# Substitutions in a nanobody against D-lactate dehydratase

The target was D-lactate dehydratase from Agaricomycetes: MFPRALIFIANGTEEMEFTITYDTLVRAGISCTSAFVPDKEGGPSQTSEGEGYVATCSRGVRITADTGLQSVKNDQYQDYDVVVVPGGAKGRNYLN

The starting nanobody, numbered sequentially along its chain, was: EVQLVESGGGVVQPGGSLRLSCAASGSILSNDIMAWYRQAPGKQRELVALITGGNRASSADSVKGRFTISRVNAKDTVYLQMNSLRPEDTALYYCYMIRLRGGIISEYWGQGTLVTVSS

The predicted pose of the binder on its target:
């Protein structure tokens, strides 16, 4: 069984911290899933195109997450060995 | 800056056991991810075993049931217990650390310790 990581991404996330973390964990053999965190609890997807879980990071890079916060909360974060919150995330205050 | 120093490698007969140690300069933090990799001659470096800060361990299928990773944070040390050794386990074994701190991820590698399994 390969270790599993959950990495949150939100509007305002430091894109270098997110990307380097994701890349480093994958290179180490850890399976990564990214989850989008809305600006406010229960908030909708961010894109006007309806593309789902797109974060606009702190310097403008747009990154599409694999899934959304509510999906991983419904599973109660099951079976993740590592959970990461990169810097800058606007929604991080309610993740606790 | 963390330095990782492995020890415990050597020559052992098939079926034998060895225990590798990895000492970290400075503390091993609760969120550090520790692992052992190995590289046999002519092969790519491969993950052998990994342990998280919550002591959740995993290992490669090729060593499952034979190798056990453990950590004792109070001693700043990670171990790899290797049992039922086979000639194909012959390799240079590296200690490895991932540190997640303040949104920054850092990687540290040891110099390696040689394990030779031969009759």
């Amino acid at each position: 069984m390969f270790p599993r990581a959950l990495i949150f991404i939100a509007n305002g996330t430091e894109e270098m911290e997110f990307t380097i973390t994701y890349d480093t964990l994958v290179r180490a053999g850890i399976s990564c899933t990214s989850a989008f965190v809305p600006d406010k609890e229960g908030g909708p997807s961010q894109t006007s195109e309806g593309e789902g879980y797109v974060a606009t990071c702190s310097r403008g890079v747009r990154i599409t997450a694999d899934t959304g916060l509510q999906s991983v909360k419904n599973d109660q974060y099951q079976d993740y060995d590592v959970v990461v919150v990169p810097g800058g995330a606007k929604g991080r205050n309610y993740l606790n | 800056e963390v330095q990782l120093v492995e020890s415990g490698g050597g020559v052992v007969q098939p079926g034998g056991s060895l225990r590798l140690s990895c000492a970290a300069s400075g503390s091993i933090l609760s969120n550090d991810i520790m692992a052992w990799y190995r590289q046999a001659p002519g092969k790519q470096r491969e993950l052998v075993a990994l342990i998280t800060g919550g002591n959740r361990a995993s290992s490669a299928d090729s060593v499952k049931g034979r190798f056990t990773i453990s950590r004792v944070n109070a001693k700043d040390t990670v171990y790899l217990q290797m049992n039922s050794l086979r000639p194909e386990d012959t390799a240079l074994y590296y200690c490895y650390m991932i540190r997640l701190r303040g949104g920054i991820i850092s990687e540290y590698w040891g110099q390696g310790t040689l394990v030779t399994v031969s009759s």

Nothing was measured in a lab: the structures and the effect of every change are computational predictions.

## R56K and R101S

The nanobody's R56, in CDR2, formed a salt bridge with target D81, while R101 in CDR3 had no steady partner. Predicted binding was essentially unchanged, so the starting design remained the template. K56 kept the salt bridge and S101 found no contact, suggesting that either positive side chain suited this acidic spot.

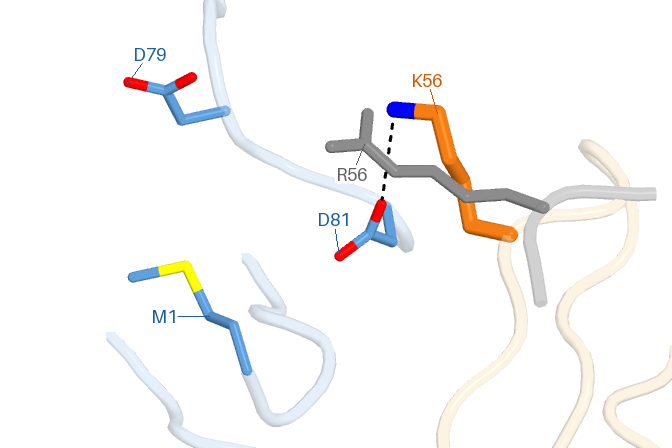
R56K near target M1, D79 and D81, with the old side chain gray, the new one orange and target residues blue. Only one of the repeated predictions is pictured each time, with dashes for its possible hydrogen bonds; the text follows the consensus of the predictions, so the two can differ.

## L100R and G102L

In CDR3, L100 grazed target T21, V82 and V84, and G102 grazed target E17. Computed binding went down sharply, and the mutant was dropped. It could not be placed reliably on the target. A charged arginine beside the valines was a plausible cause, though replacing a flexible glycine may also have strained the loop.

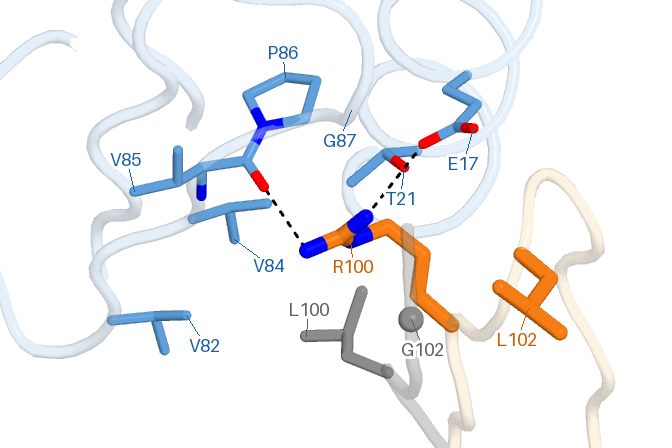
L100R and G102L with target E17, T21, V82, V84, V85, P86 and G87.

## G103F and I105P

CDR3's G103 brushed E17 and T21 on the target helix, and I105 lay against target I20, T21, T24 and L25. Computed binding held level, and the template stayed. F103 rested on target E17, while P105 kept only T21 and T24. Nanobody I104 picked up target I20, but I98 lost target L25, so gains and losses may have cancelled.

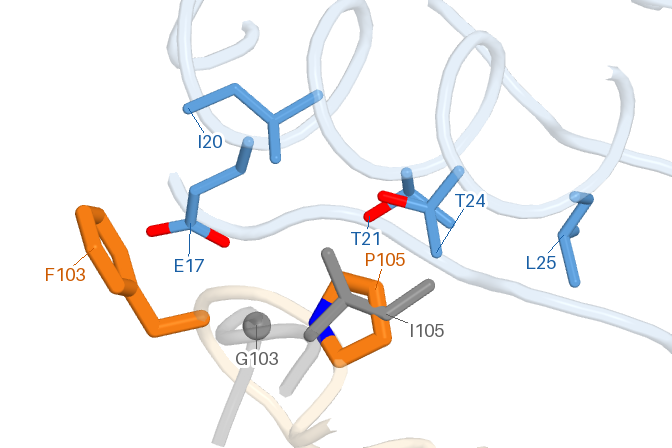
I105P and G103F with target E17, I20, T21, T24 and L25.

## L50K and G103K

L50 in CDR2 packed against target P3 and I30, while G103 skimmed target E17 and T21. The mutant had far weaker predicted binding and was discarded. No dependable complex emerged, but putting a lysine's charge into the nonpolar patch facing position 50 was probably costly.

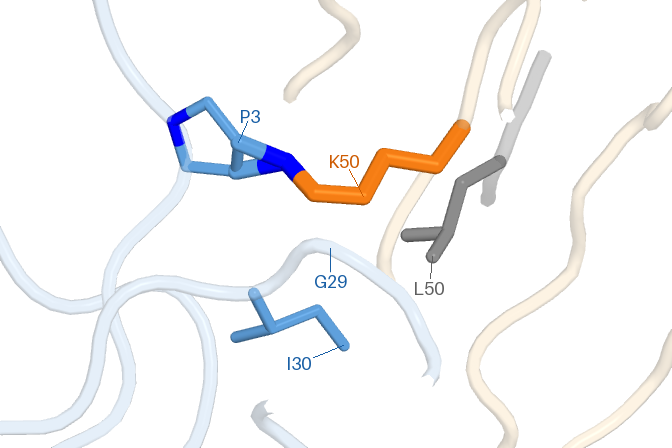
L50K with target P3, G29 and I30.

## I105S and E107H

I105 covered target I20, T21, T24 and L25, and its CDR3 neighbor E107 leaned on T24. Computed binding fell steeply, so neither substitution was kept. The binding geometry became uncertain. Serine may have offered the helix too little nonpolar surface, although the histidine could have shared the blame.

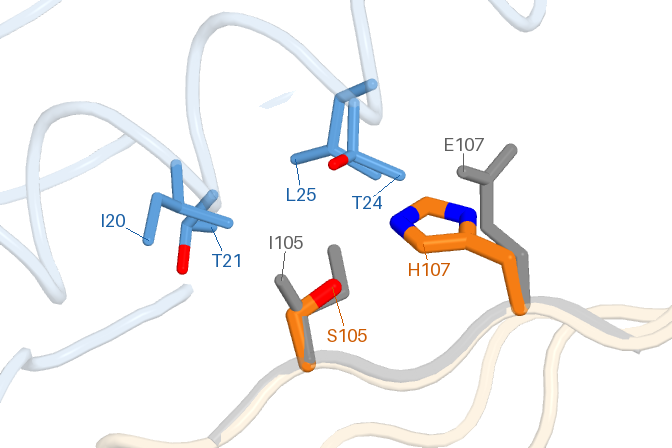
I105S and E107H laid onto the template's pose, with target I20, T21, T24 and L25.

## G53S and L100I

G53 in CDR2 had no consistent contact, and L100 only just reached target T21, V82 and V84. Computed binding went up, and this mutant became the template. I100 packed against target L25 and V84, while S53 lightly touched target D81. Isoleucine branches closer to the backbone than leucine, which may have fitted the hydrophobic surface between helix and strand better, but the substitutions were not tested separately.

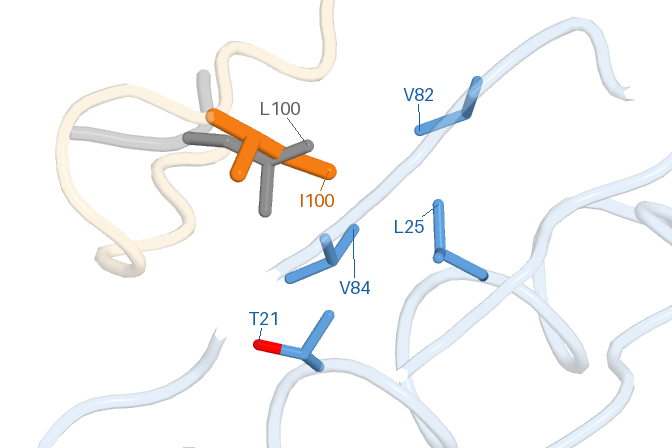
L100I with target T21, L25, V82 and V84.

## I98L and I100L

In the template's CDR3, I98 sat on target T24 and L25, and I100 on target L25 and V84. Predicted binding was much weaker, and both isoleucines were retained. There was no trustworthy structure to inspect. Since leucine matches isoleucine in size and is similarly hydrophobic, side-chain shape was the likely issue.

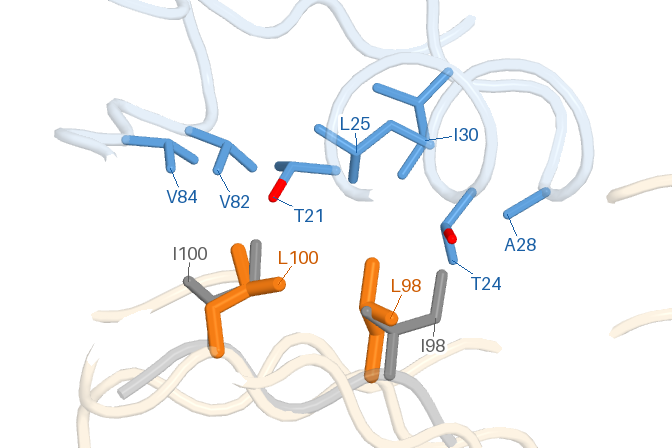
I100L and I98L with target T21, T24, L25, A28, I30, V82 and V84.

## L50P and I105T

L50 contacted target P3, A28 and I30, while I105 spanned target I20, T21, T24 and L25. Predicted binding was stronger, and both substitutions joined G53S and L100I in the template.

P50 kept target I30, and T105 hydrogen-bonded to target T21 while resting on T24. Elsewhere, nanobody I33, L47 and T52 gained packing against target L25, A28 and V82, respectively. Threonine carries both a hydroxyl and a methyl group, which plausibly suited the helix's own threonines. The smaller side chains may also have let the surfaces settle closer, though neither could be credited alone.

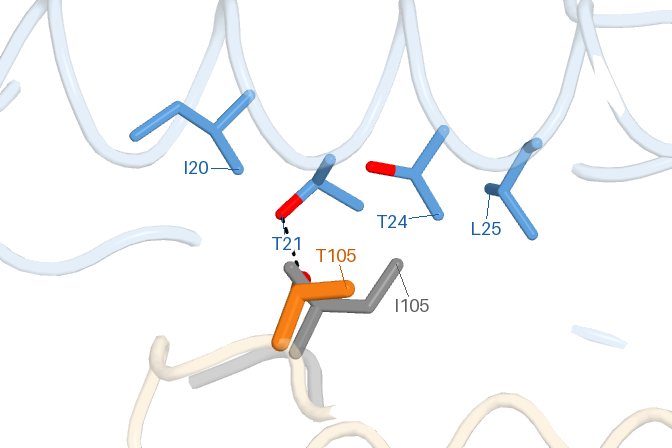
I105T with target I20, T21, T24 and L25.

## S53N and Y96S

S53 now hydrogen-bonded to the backbone of target D81, and Y96 in CDR3 brushed target T24 and A28. Computed binding went down, leaving the template as it was. Neither new residue held a contact. Nanobody I33 and P50 lost target L25 and I30, respectively, and T52 lost its hydrogen bond to D81, suggesting a wider shift of the interface.

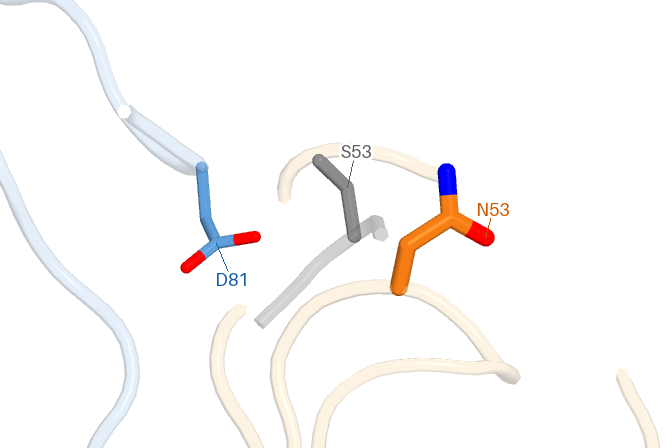
S53N with target D81.

## R56F and I98H

R56 lay against target M1, D79 and D81, forming a salt bridge with D79 and a hydrogen bond to its backbone. I98 covered target T24 and L25. A large drop in computed binding ruled this mutant out. Its position on the target was unresolved, so the cause could have been the lost charge pair, a polar ring against L25, or both.

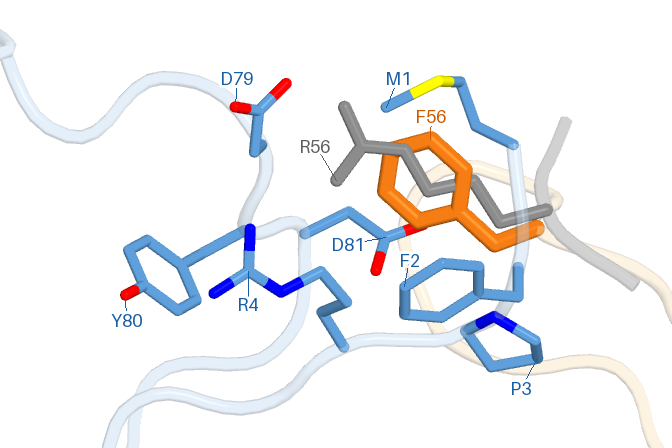
R56F laid onto the template's pose, with target M1, F2, P3, R4, D79, Y80 and D81.

## R56E and G102R

R56 paired with target D79, whereas G102 hardly reached target E17. Predicted binding weakened, and the pair was set aside. E56 touched target P3 and D81, bringing like charges together, and R102 still only grazed E17. Nanobody I33 lost target L25, P50 lost target I30, and T52 no longer hydrogen-bonded to D81. Repulsion from D81 was a likely contributor.

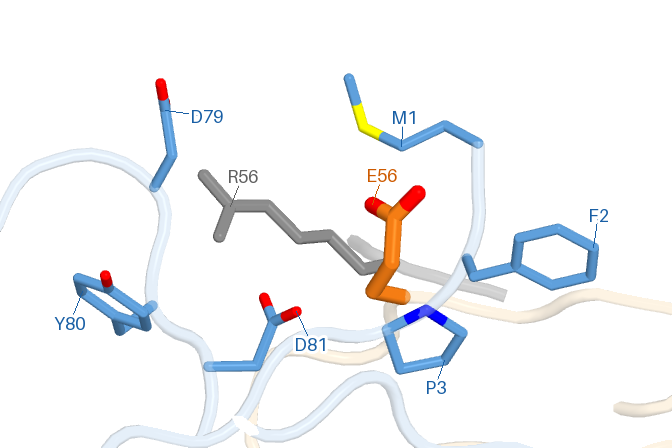
R56E with target M1, F2, P3, D79, Y80 and D81.

## T52L and T105I

T52 in CDR2 packed against target P3 and V82 and hydrogen-bonded to D81. T105 hydrogen-bonded to target T21 and touched T24. Computed binding went far down, so the threonines stayed. No reliable arrangement was found, but both substitutions removed a bonding hydroxyl. Earlier templates had accommodated I105, which cast more suspicion on the bulkier L52.

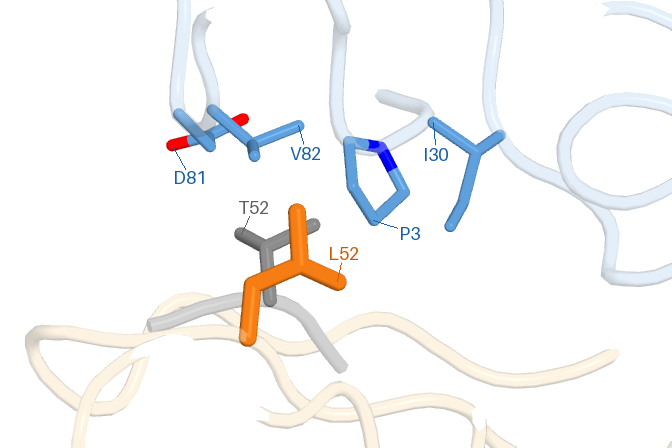
T52L with target P3, I30, D81 and V82.

## S53D and I100L

S53 held the backbone of target D81, and I100 nestled against target T21, L25 and V84. With weaker predicted binding, this mutant was not carried forward. D53 had no steady partner, and L100 merely skimmed target T21, V82 and V84. P50's packing on target I30 and T52's hydrogen bond to D81 also disappeared. Looser packing and an acid near D81 may both have mattered.

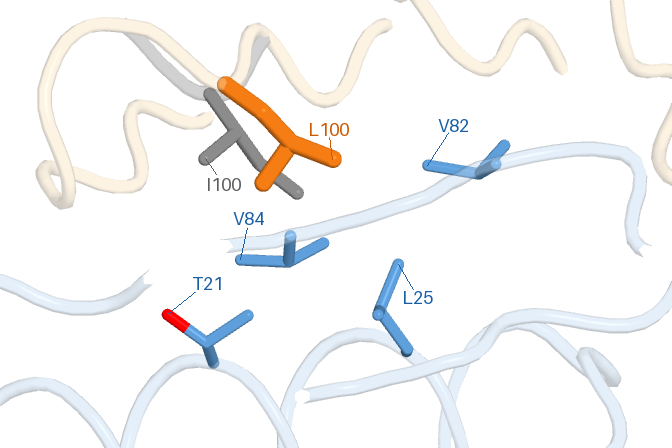
I100L with target T21, L25, V82 and V84.

## S53Y and I98S

S53 bonded to the target backbone at D81, while I98 rested on target T24 and L25. Predicted binding was far weaker than the template's, and the mutant was rejected. Y53 made no stable contact, and S98 only brushed T24.

The interface rearranged: nanobody N31 bonded to the backbone of target V83, P50 met target G29, and G103's backbone bonded to target T21. Meanwhile, nanobody I33 and T52 left target V82, and E107 left T24. The new contacts apparently could not replace the lost ones.

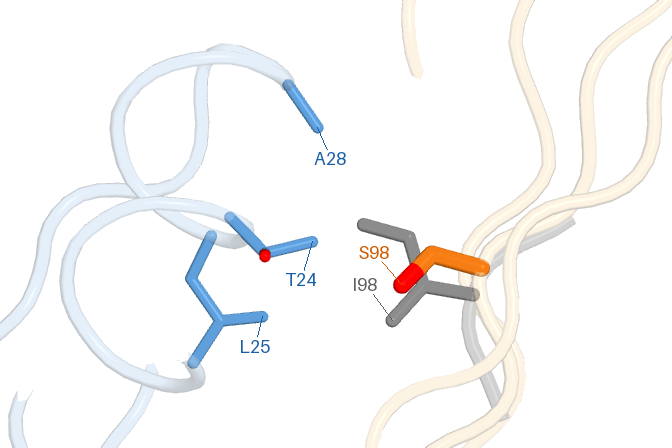
I98S with target T24, L25 and A28.

## S53Y and E107H

S53's partner was again the backbone of target D81, and E107's was target T24. Computed binding declined, and the template was kept. H107 still packed against T24, but Y53 had no lasting contact. Nanobody N31 gained a hydrogen bond to the backbone of target V83, while T52 lost target V82. Tyrosine may have been too large here, and the deeper fall with I98S pointed to a role for I98.

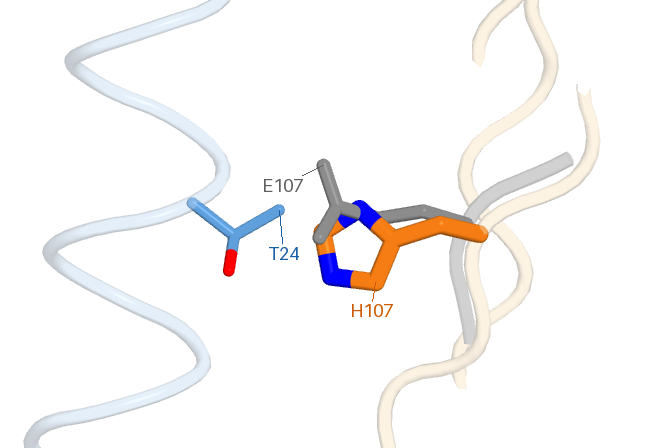
E107H with target T24.

## R56F and S58N

R56 engaged target M1, D79 and D81, and S58, also in CDR2, grazed target F2, P3 and G29. Predicted binding stayed about the same, and the template did not change. F56 lightly touched M1 and P3, and N58 had no steady contact. Nanobody N55 gained packing against M1 and D81 and a hydrogen bond to D81, perhaps compensating for the arginine. This tolerance made I98H the likelier problem in the earlier R56F mutant.

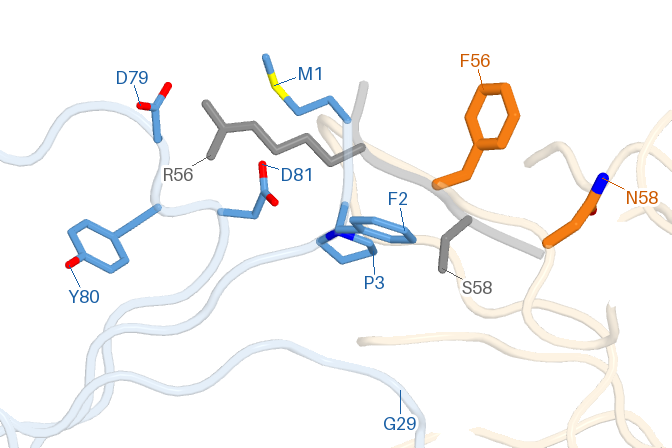
R56F and S58N with target M1, F2, P3, G29, D79, Y80 and D81.

## The design with L50P, G53S, L100I and I105T

The best design had far stronger predicted binding than the start, although its modelled interface was only moderately confident. Its sequence was: EVQLVESGGGVVQPGGSLRLSCAASGSILSNDIMAWYRQAPGKQRELVAPITSGNRASSADSVKGRFTISRVNAKDTVYLQMNSLRPEDTALYYCYMIRIRGGITSEYWGQGTLVTVSS

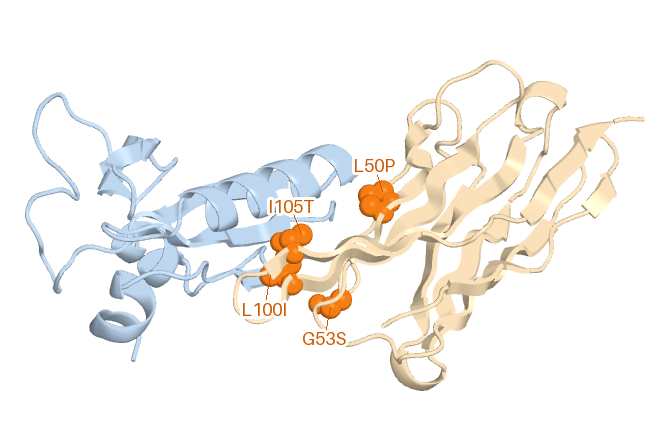
The whole final complex, with the target pale blue, the nanobody pale orange and side chains that differ from the start as orange spheres.

## What the predictions favored

The predictions favored isoleucines at nanobody positions 98 and 100, covering the surface around target T24, L25 and V84. Every mutant that replaced either isoleucine, even with leucine, had weaker computed binding. Nanobody I33, L47 and P50 extended the nonpolar contact across target A28, I30 and V82.

Around that patch, small hydroxyl residues were favored: T52 and S53 facing target D81, and T105 facing target T21. Position 56 was more permissive, accepting arginine, lysine or phenylalanine in the backgrounds tried.

Because substitutions came in pairs, these preferences were inferences. On that basis, the predictions argued against positive charge at nanobody positions 50 and 100, polar residues at 98, larger side chains at 52 and 53, and acids facing target D81.